Substitutions in a minibinder against a MarR family regulator

The target was a MarR family DNA-binding transcriptional regulator from Rhodoblastus acidophilus, possibly a single domain of it. Its site spanned helices and loops, mixing nonpolar patches with charged side chains.

Target sequence: MADARVGRLASQHRDAAEPPPVSYGVLGRLLGFHLRRSQTAVAAHVMDRVNPEDAITPGLFGALEVIAANEGLAQSDLAKAMGVDRSSIVKAIDQLEARSLIQRLPSDRDRRRHRLCLTPAGRATCARLRERFLAQEAVFLQARLSAEEVETLMGLLERLHGAADPACLA

Starting binder, 86 residues: SLDEQLRAIEREFKVANRRQFELNLAKADRAEAAGNQSLATALAWFGVGVGEEDDTPRAREIRRLSKQLMALHKRYNALLRAKRAQ

A model of the two together, with the target as the first chain:
């Protein structure tokens, strides 16, 4: 009885989550491996659903959202917030400008420090994409985890990167 | 019809976007292996082609796809405007 019940459950989960034929050895015991693969999996899910009307990837949306939450933010501060170098953030900003979603405003104090703000079209697009990306990610998560597990996971990840530990004054 | 043209663009966009994502992901994997975590993050997050000025076959294809995707985006929105004006 117990063996048959366990076998049926294990078979269902194994069929849905069967790995590729490759062994990953010790990598399966490393956090970074799992985080990278998980990021790739959700990115692939969302990327398949990018539409041509907005033509905005998850990363470009992330930059747009950070600018929306911090209007007037300097480009260098956006790069720090997103964990990328300045040249990469400039390219992302150029792509958002090419879509007329943001504008660069000069700083009165330093002409070299551009301040980033959303355009009216950018605000409308950002609001629409919040719902869309959240819904797309919810489909991905609900197929794999319970709502309680998702909440726990988000809290654990915040502890790992220090968001729950206020900016560590030292 | 306009609807048929819109759907054709959606299909072409999906193929091109998926291809560019795959190329950027492979480039991010190489950047991570080389210890350039900032570049790996930028490629994985933004799908931007860092080193777009280099002349490798991969970099040329990423640039071609970027131009194609922007052109599809603009055509799609022009057709949407035309449809809504009817």
């Amino acid at each position: 009885m117990a063996d048959a019940r366990v076998g049926r459950l294990a078979s269902q989960h194994r069929d849905a989550a069967e790995p590729p034929p490759v062994s990953y050895g010790v990598l399966g015991r490393l956090l970074g491996f799992h985080l990278r693969r998980s990021q790739t999996a959700v990115a692939a899910h969302v990327m398949d659903r990018v539409n041509p009307e907005d033509a905005i990837t998850p990363g470009l949306f992330g930059a747009l959202e950070v600018i929306a939450a911090n209007e007037g933010l300097a480009q260098s501060d956006l790069a720090k917030a997103m964990g990328v170098d300045r040249s990469s953030i400039v390219k992302a900003i150029d792509q958002l400008e090419a879509r007329s979603l943001i504008q660069r405003l000069p700083s009165d104090r330093d002409r070299r420090r551009h301040r980033l703000c959303l355009t009216p079209a950018g605000r409308a697009t950002c609001a629409r994409l919040r719902e869309r990306f959240l819904a797309q990610e919810a489909v991905f998560l609900q197929a794999r985890l319970s709502a309680e597990e998702v909440e726990t996971l988000m809290g654990l990840l915040e502890r790992l990167h220090g968001a729950a530990d206020p900016a560590c004054l030292a | 019809s306009l609807d048929e043209q819109l759907r054709a663009i959606e299909r072409e966009f999906k193929v091109a976007n998926r291809r560019q994502f795959e190329l950027n992901l492979a480039k991010a994997d190489r950047a991570e292996a080389a210890g350039n975590q900032s570049l790996a993050t930028a490629l994985a997050w933004f799908g931007v082609g860092v080193g777009e000025e280099d002349d490798t076959p991969r970099a040329r294809e990423i640039r071609r796809l970027s131009k194609q995707l922007m052109a599809l985006h603009k055509r799609y929105n022009a057709l949407l405007r035309a449809k809504r004006a009817q």

All structures and binding effects came from computer modelling, and none was measured.

1. Binder lysine 14 was changed to glutamate, arginine 18 to tyrosine and serine 38 to glutamate. Lys14 had grazed target Asp48, Arg18 had formed a salt bridge with it, and Ser38 had hydrogen-bonded to the target's Asp85 backbone. Predicted affinity was far lower, with no reliable pose, so the starting design remained the reference. The new carboxylates may have repelled both aspartates.

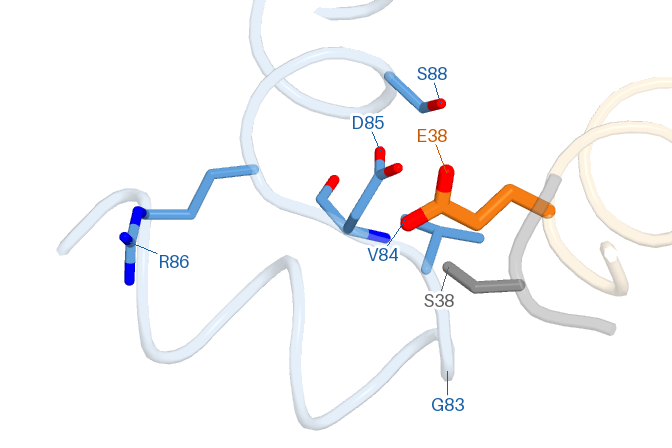
Serine 38 (gray) to glutamate (orange), overlaid on the reference pose near target Val84 and Asp85 (blue). Only one of the repeated predictions is pictured each time, with dashes for its possible hydrogen bonds; only those that persist from model to model count as bonds in the text.

2. Arginine 18 went to glutamate and leucine 25 to alanine. Arg18 had paired with target Asp48, while Leu25 had brushed target Arg36 and Thr40. The variant was expected to be a much weaker binder. Its placement was uncertain, plausibly because charge reversal turned attraction into repulsion.

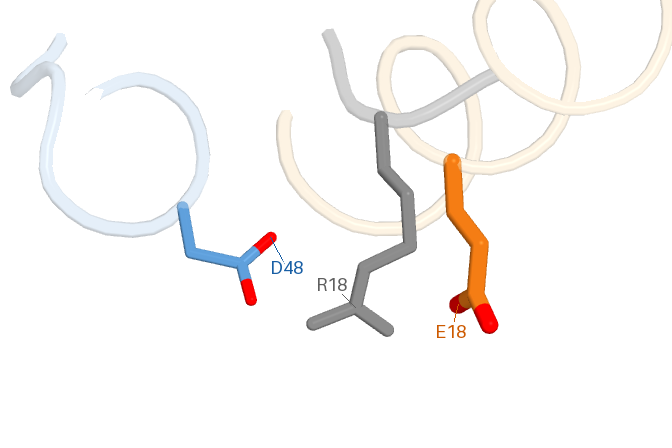
Arginine 18 to glutamate, overlaid on the reference pose beside target Asp48.

3. This trial changed phenylalanine 21 to tyrosine and phenylalanine 46 to leucine. Phe21 had rested on target Ala43, Ala44 and Met47, and Phe46 on target Gly59, Leu60, Met82, Val84, Ile89 and Ala92. Predicted affinity was essentially unchanged, and the reference stood. Tyr21 retained target Met47, while Leu46 met target Gly59, Val84, Ser88 and Ala92, suggesting that position 46 did not require a ring.

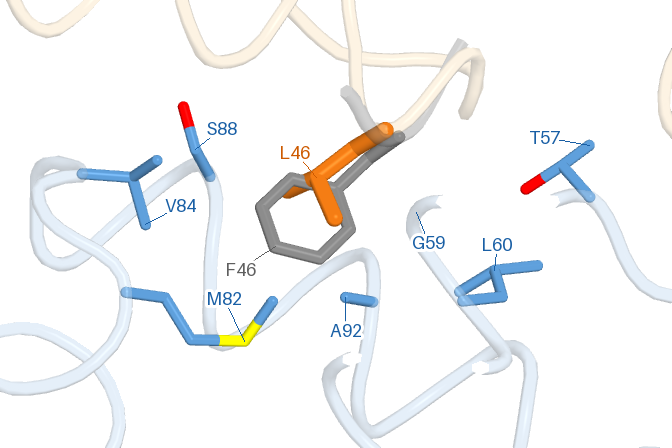
Phenylalanine 46 to leucine among target Gly59, Val84, Ser88 and Ala92.

4. The substitutions were leucine 39 to lysine, phenylalanine 46 to methionine and valine 48 to threonine. Leu39 had lacked a steady partner, Phe46 had covered the patch around target Val84, and Val48, in a loop, had leaned on target Lys91. The set was predicted to boost binding and became the reference. Met46 kept target Gly59 and Val84 and a backbone hydrogen bond to Thr57, while Thr48 met target Leu60, Ala92 and Gln95. Lys39 stayed free, and binder Lys14 gained a salt bridge to target Asp48. Flexible methionine may have made room for threonine, though neither was tested alone.

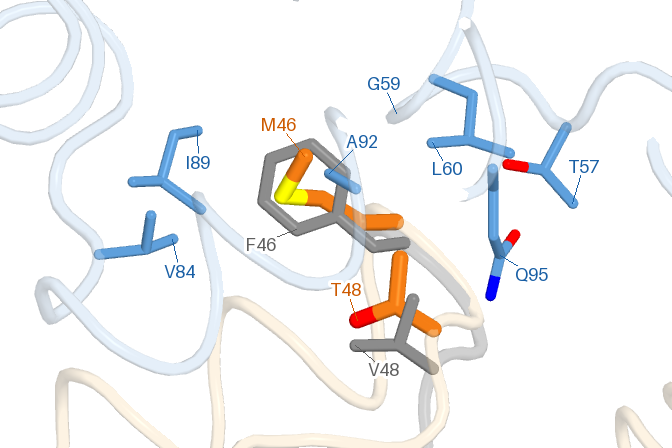
Phenylalanine 46 to methionine and valine 48 to threonine, with target Gly59, Leu60, Val84 and Ala92.

5. Serine 38 was changed to threonine, methionine 46 to arginine and glycine 49 to asparagine. Ser38 and Met46 had shared target Val84, and Gly49 had skimmed target Lys91 and Gln95. The combination was computed to be unfavorable and was dropped. Thr38 lay against target Asp85, but Arg46 and Asn49 made only glancing contacts. Arginine's charge probably suited the nonpolar patch poorly.

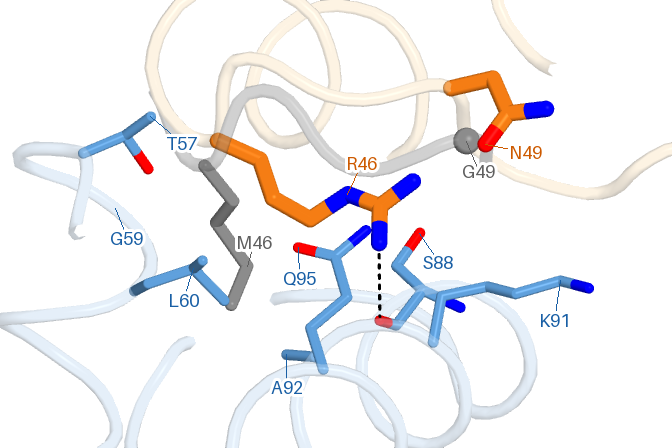
Methionine 46 to arginine and glycine 49 to asparagine, near target Gly59, Ser88 and Lys91.

6. In helix 1, phenylalanine 21 went to isoleucine and alanine 28 to glycine. Phe21 had covered target Ala43, Ala44 and Met47, and Ala28 had grazed target Arg36. Predicted affinity was lower, and the reference was kept. Ile21 reached only target Met47, and Gly28 had no steady partner. Shorter reach, or a helix loosened by glycine, could have been responsible.

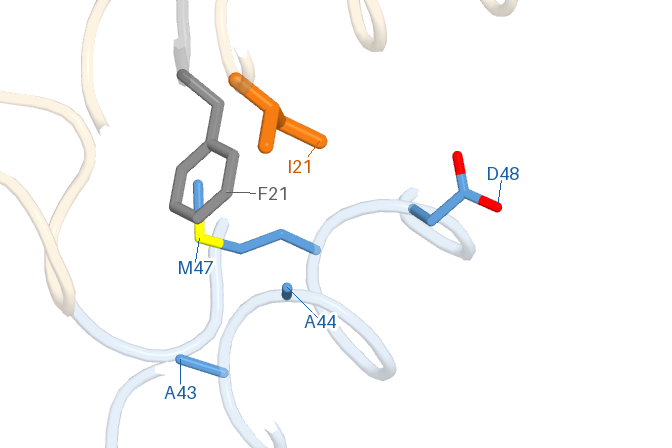
Phenylalanine 21 to isoleucine beside target Ala43, Ala44 and Met47.

7. This trial took phenylalanine 13 to methionine and threonine 48 to isoleucine. Phe13 had nestled against target loop residues Val50, Asn51, Pro52 and Ala55, and Thr48 against target Leu60, Ala92 and Gln95. The pair was predicted to diminish binding greatly and was discarded. No dependable pose emerged, perhaps for want of the flat ring or the threonine hydroxyl.

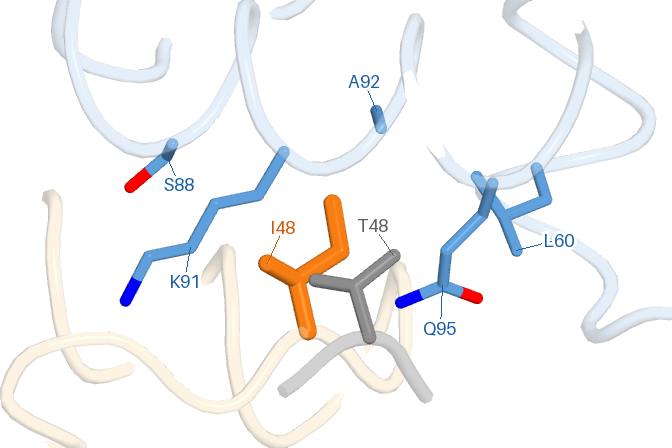
Threonine 48 to isoleucine with target Leu60, Ala92 and Gln95.

8. In helix 2, serine 38 was changed to isoleucine, tryptophan 45 to glutamine and methionine 46 to threonine. Ser38 had touched target Val84, Trp45 target Pro58 and Gly59, and Met46 target Thr57, Gly59 and Val84. Predicted affinity was much lower, leaving the reference in place. Ile38 met target Val84 and Asp85, but Gln45 kept only a backbone hydrogen bond to target Gly59, and Thr46 scarcely reached the surface. The smaller polar residues likely left the patch poorly covered.

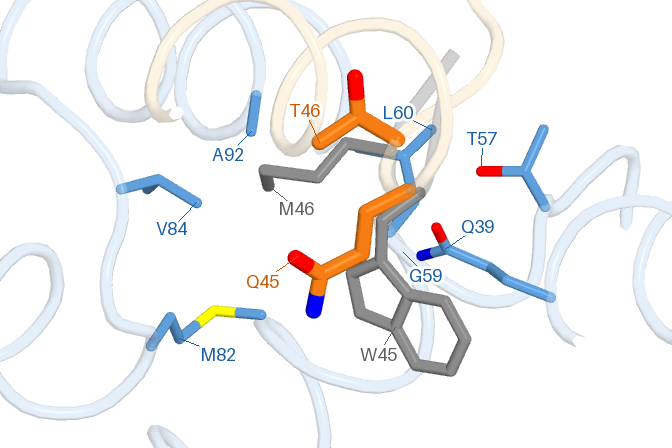
Tryptophan 45 to glutamine and methionine 46 to threonine, near target Thr57, Gly59 and Val84.

9. Lysine 14 went to leucine, asparagine 17 to isoleucine and leucine 25 to phenylalanine. Lys14 had paired with target Asp48, Asn17 had hydrogen-bonded to the target's Met47 backbone, and Leu25 had brushed target Thr40. The set was computed to be highly unfavorable and was dropped. The pose was unresolved, possibly because nonpolar side chains could supply neither polar interaction.

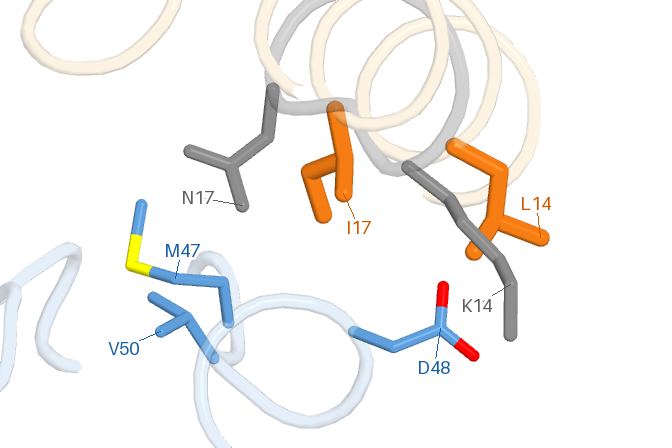
Asparagine 17 to isoleucine and lysine 14 to leucine, overlaid on the reference pose near target Met47 and Asp48.

10. The substitutions were phenylalanine 13 to lysine, alanine 44 to proline and glycine 49 to phenylalanine. Phe13 had lain on the target's Pro52 loop, Ala44 had grazed target Arg36, and Gly49 target Lys91 and Gln95. Expected to be a far weaker binder, the variant was set aside. It had no trustworthy pose; lysine may have spoiled the packing, or proline distorted helix 2.

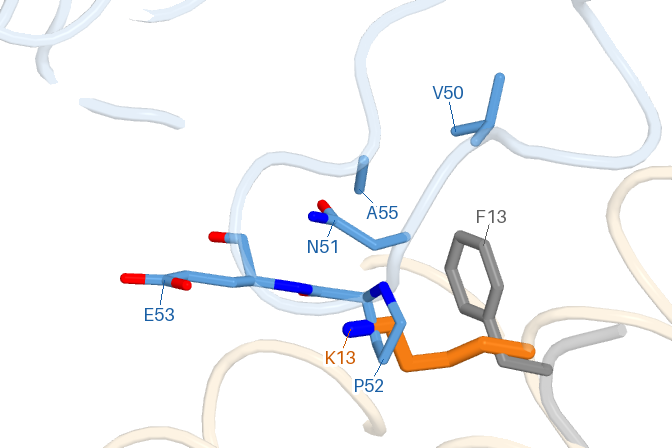
Phenylalanine 13 to lysine, overlaid on the reference pose beside target Val50, Pro52 and Ala55.

11. Glutamine 20 was changed to phenylalanine, alanine 26 to valine and tryptophan 45 to tyrosine. Only Trp45 had steadily touched the target, at Pro58 and Gly59. Predicted affinity was higher, and all three entered the reference. Tyr45 kept the packing and backbone hydrogen bond with target Gly59, while Phe20 and Val26 stayed off the interface. These contacts did not explain the gain.

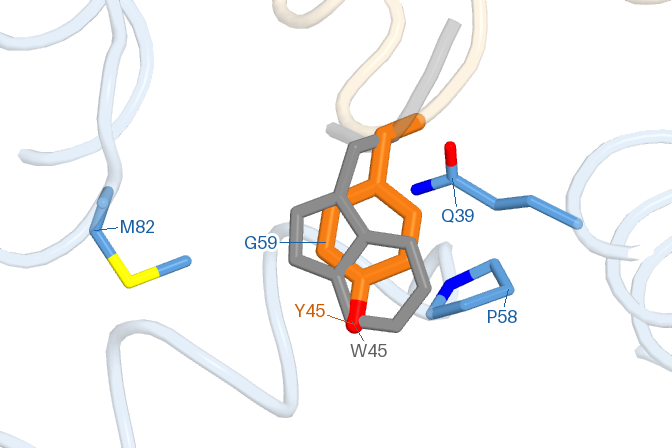
Tryptophan 45 to tyrosine among target Gln39, Pro58, Gly59 and Met82.

12. This trial changed glutamate 22 to asparagine, leucine 25 to glutamate and aspartate 29 to tyrosine. Only Asp29 had held a steady contact, a salt bridge with target Arg36. The set was predicted to diminish binding and was not kept. Glu25 took over that bridge and hydrogen-bonded to target Thr40, while Tyr29 merely brushed target Arg36. The relocated bridge may have been a poor replacement.

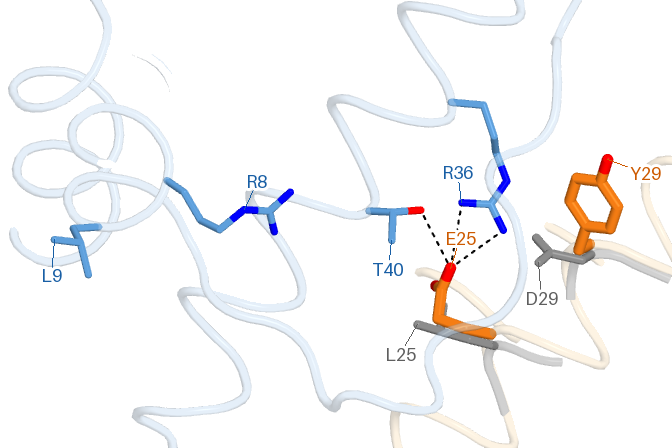
Aspartate 29 to tyrosine and leucine 25 to glutamate, near target Arg36 and Thr40.

13. Phenylalanine 13 went to tyrosine, methionine 46 to lysine and glutamate 52 to glutamine. Phe13 had contacted the target's Pro52 loop, Met46 the target's Val84 patch, and binder Glu52, faintly, target Lys91. Predicted affinity was far lower, and the reference stood. No clear pose was found; burying either a hydroxyl or a charge could have been costly.

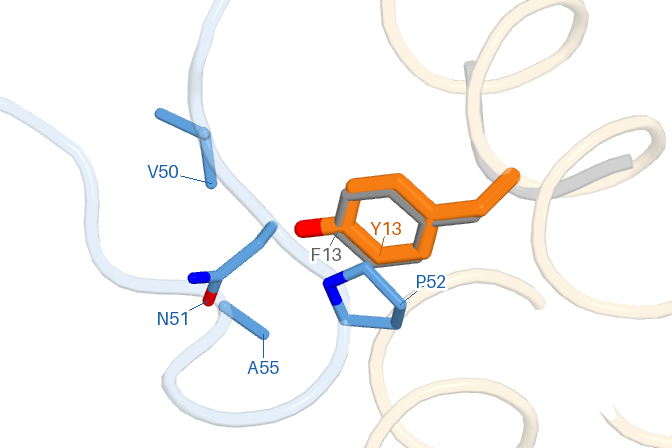
Phenylalanine 13 to tyrosine, overlaid on the reference pose with target Val50, Asn51, Pro52 and Ala55.

14. Serine 38 was changed to arginine, alanine 42 to tryptophan and histidine 73 to valine. Ser38 and Ala42 had sat against target Val84. His73, in helix 3, had hydrogen-bonded to the target backbone at Pro52 and Glu53 and touched Asp54 and Ala55. The combination was computed to be very unfavorable and was discarded. Placement became unreliable, perhaps through crowding along helix 2 or loss of the histidine's bonds.

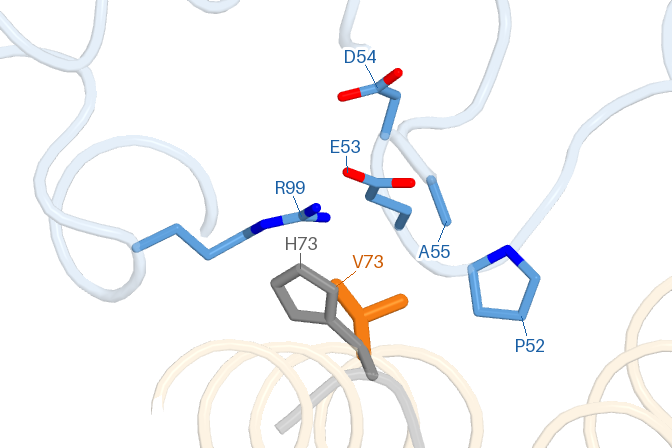
Histidine 73 to valine beside target Pro52, Glu53, Asp54 and Ala55.

15. The substitutions were leucine 43 to serine and glycine 51 to serine. Leu43 had lacked steady target contact, and loop residue Gly51 had grazed target Lys91. The variant was expected to be a weaker binder and was dropped. Contacts were unchanged and offered no explanation, though leucine may have supported the binder's fold.

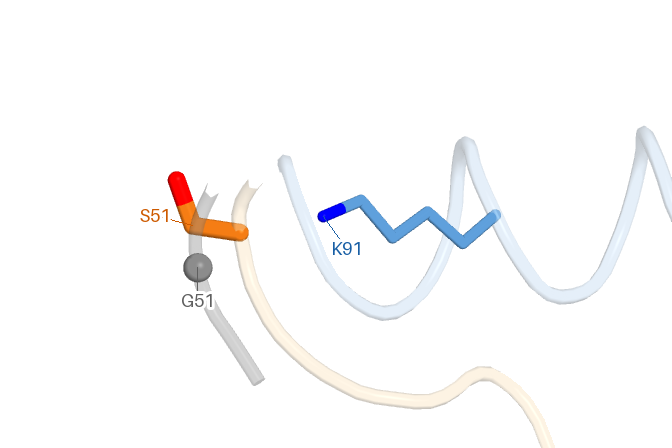
Glycine 51 to serine near target Lys91.

16. Leucine 25 went to glutamine and glycine 51 to serine. Leu25 had no steady partner in the reference, and Gly51 had skimmed target Lys91. The pair was predicted to boost binding and joined the reference. Gln25 lightly touched target Arg36 and Thr40, Ser51 still skimmed target Lys91, and binder Met46 gained target Ile89. Glutamine may have suited its polar neighbors. Since trial 15 shared Ser51, that earlier loss more likely came from Ser43.

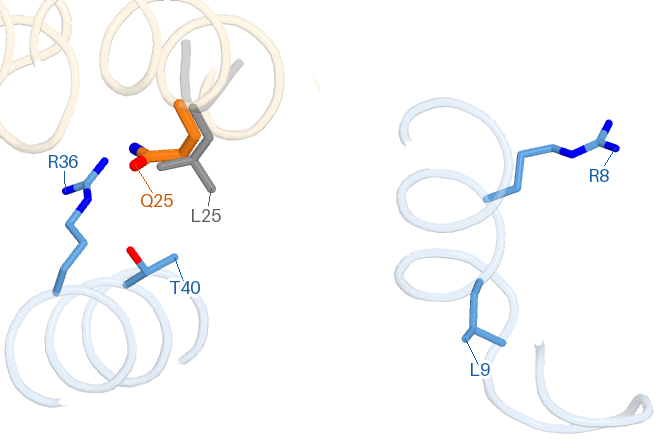
Leucine 25 to glutamine near target Arg36 and Thr40.

17. Arginine 18 was changed to lysine, alanine 28 to tryptophan and serine 38 to glutamine. Arg18 had paired with target Asp48, Ala28 had brushed target Arg36, and Ser38 had rested on target Val84 and Asp85. Predicted affinity was much lower, and the reference was retained. No convincing pose remained; added bulk or lysine's different bonding geometry may have interfered.

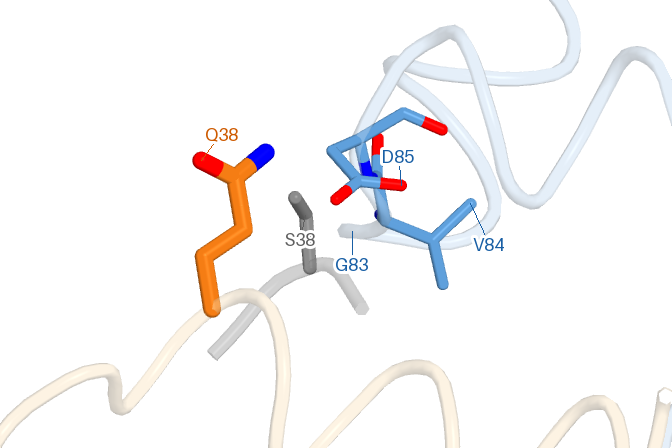
Serine 38 to glutamine with target Gly83, Val84 and Asp85.

The best design came from trial 16 and carried Phe20, Gln25, Val26, Lys39, Tyr45, Met46, Thr48 and Ser51. Its interface was confidently modelled, and its predicted affinity was far higher than the starting design's.

Final sequence: SLDEQLRAIEREFKVANRRFFELNQVKADRAEAAGNQSKATALAYMGTGVSEEDDTPRAREIRRLSKQLMALHKRYNALLRAKRAQ

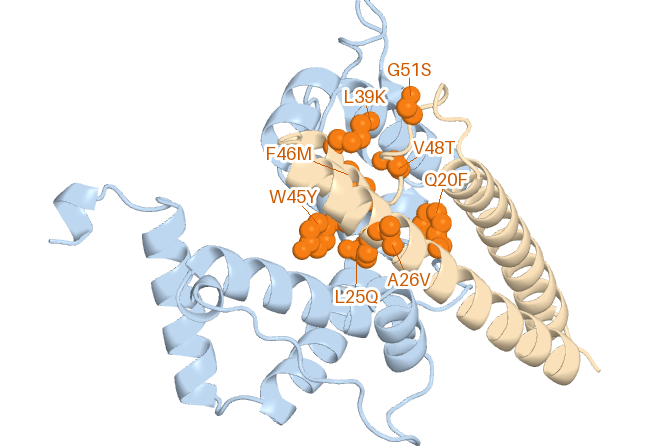
The final complex, with the target pale blue, the binder pale orange and substituted side chains as orange spheres.

On binder helix 1, the predictions favored phenylalanine at 13 against the target's Pro52 loop and an aromatic ring at 21 over target Met47. They also favored keeping Asn17 for the target's Met47 backbone, Arg18 for target Asp48, and Asp29, alongside the untested Glu32, for target Arg36. Helix 3 held the same target loop through His73 and the unvaried Tyr76, Asn77 and Leu80.

Around helix 2, the favored pattern was small residues at 38 and 42 beside target Val84, an aromatic at 45, a sizeable nonpolar side chain at 46 and threonine at 48. In the final model, Tyr45 hydrogen-bonded to target Gln39, Thr48 to target Ser88, and Lys39 paired with target Asp85. The predictions argued against charged or short polar residues at 46, bulk at 38 and 42, helix-breaking residues, and replacing Phe13 or Arg18. Because every trial combined substitutions, each single-position preference remained an inference.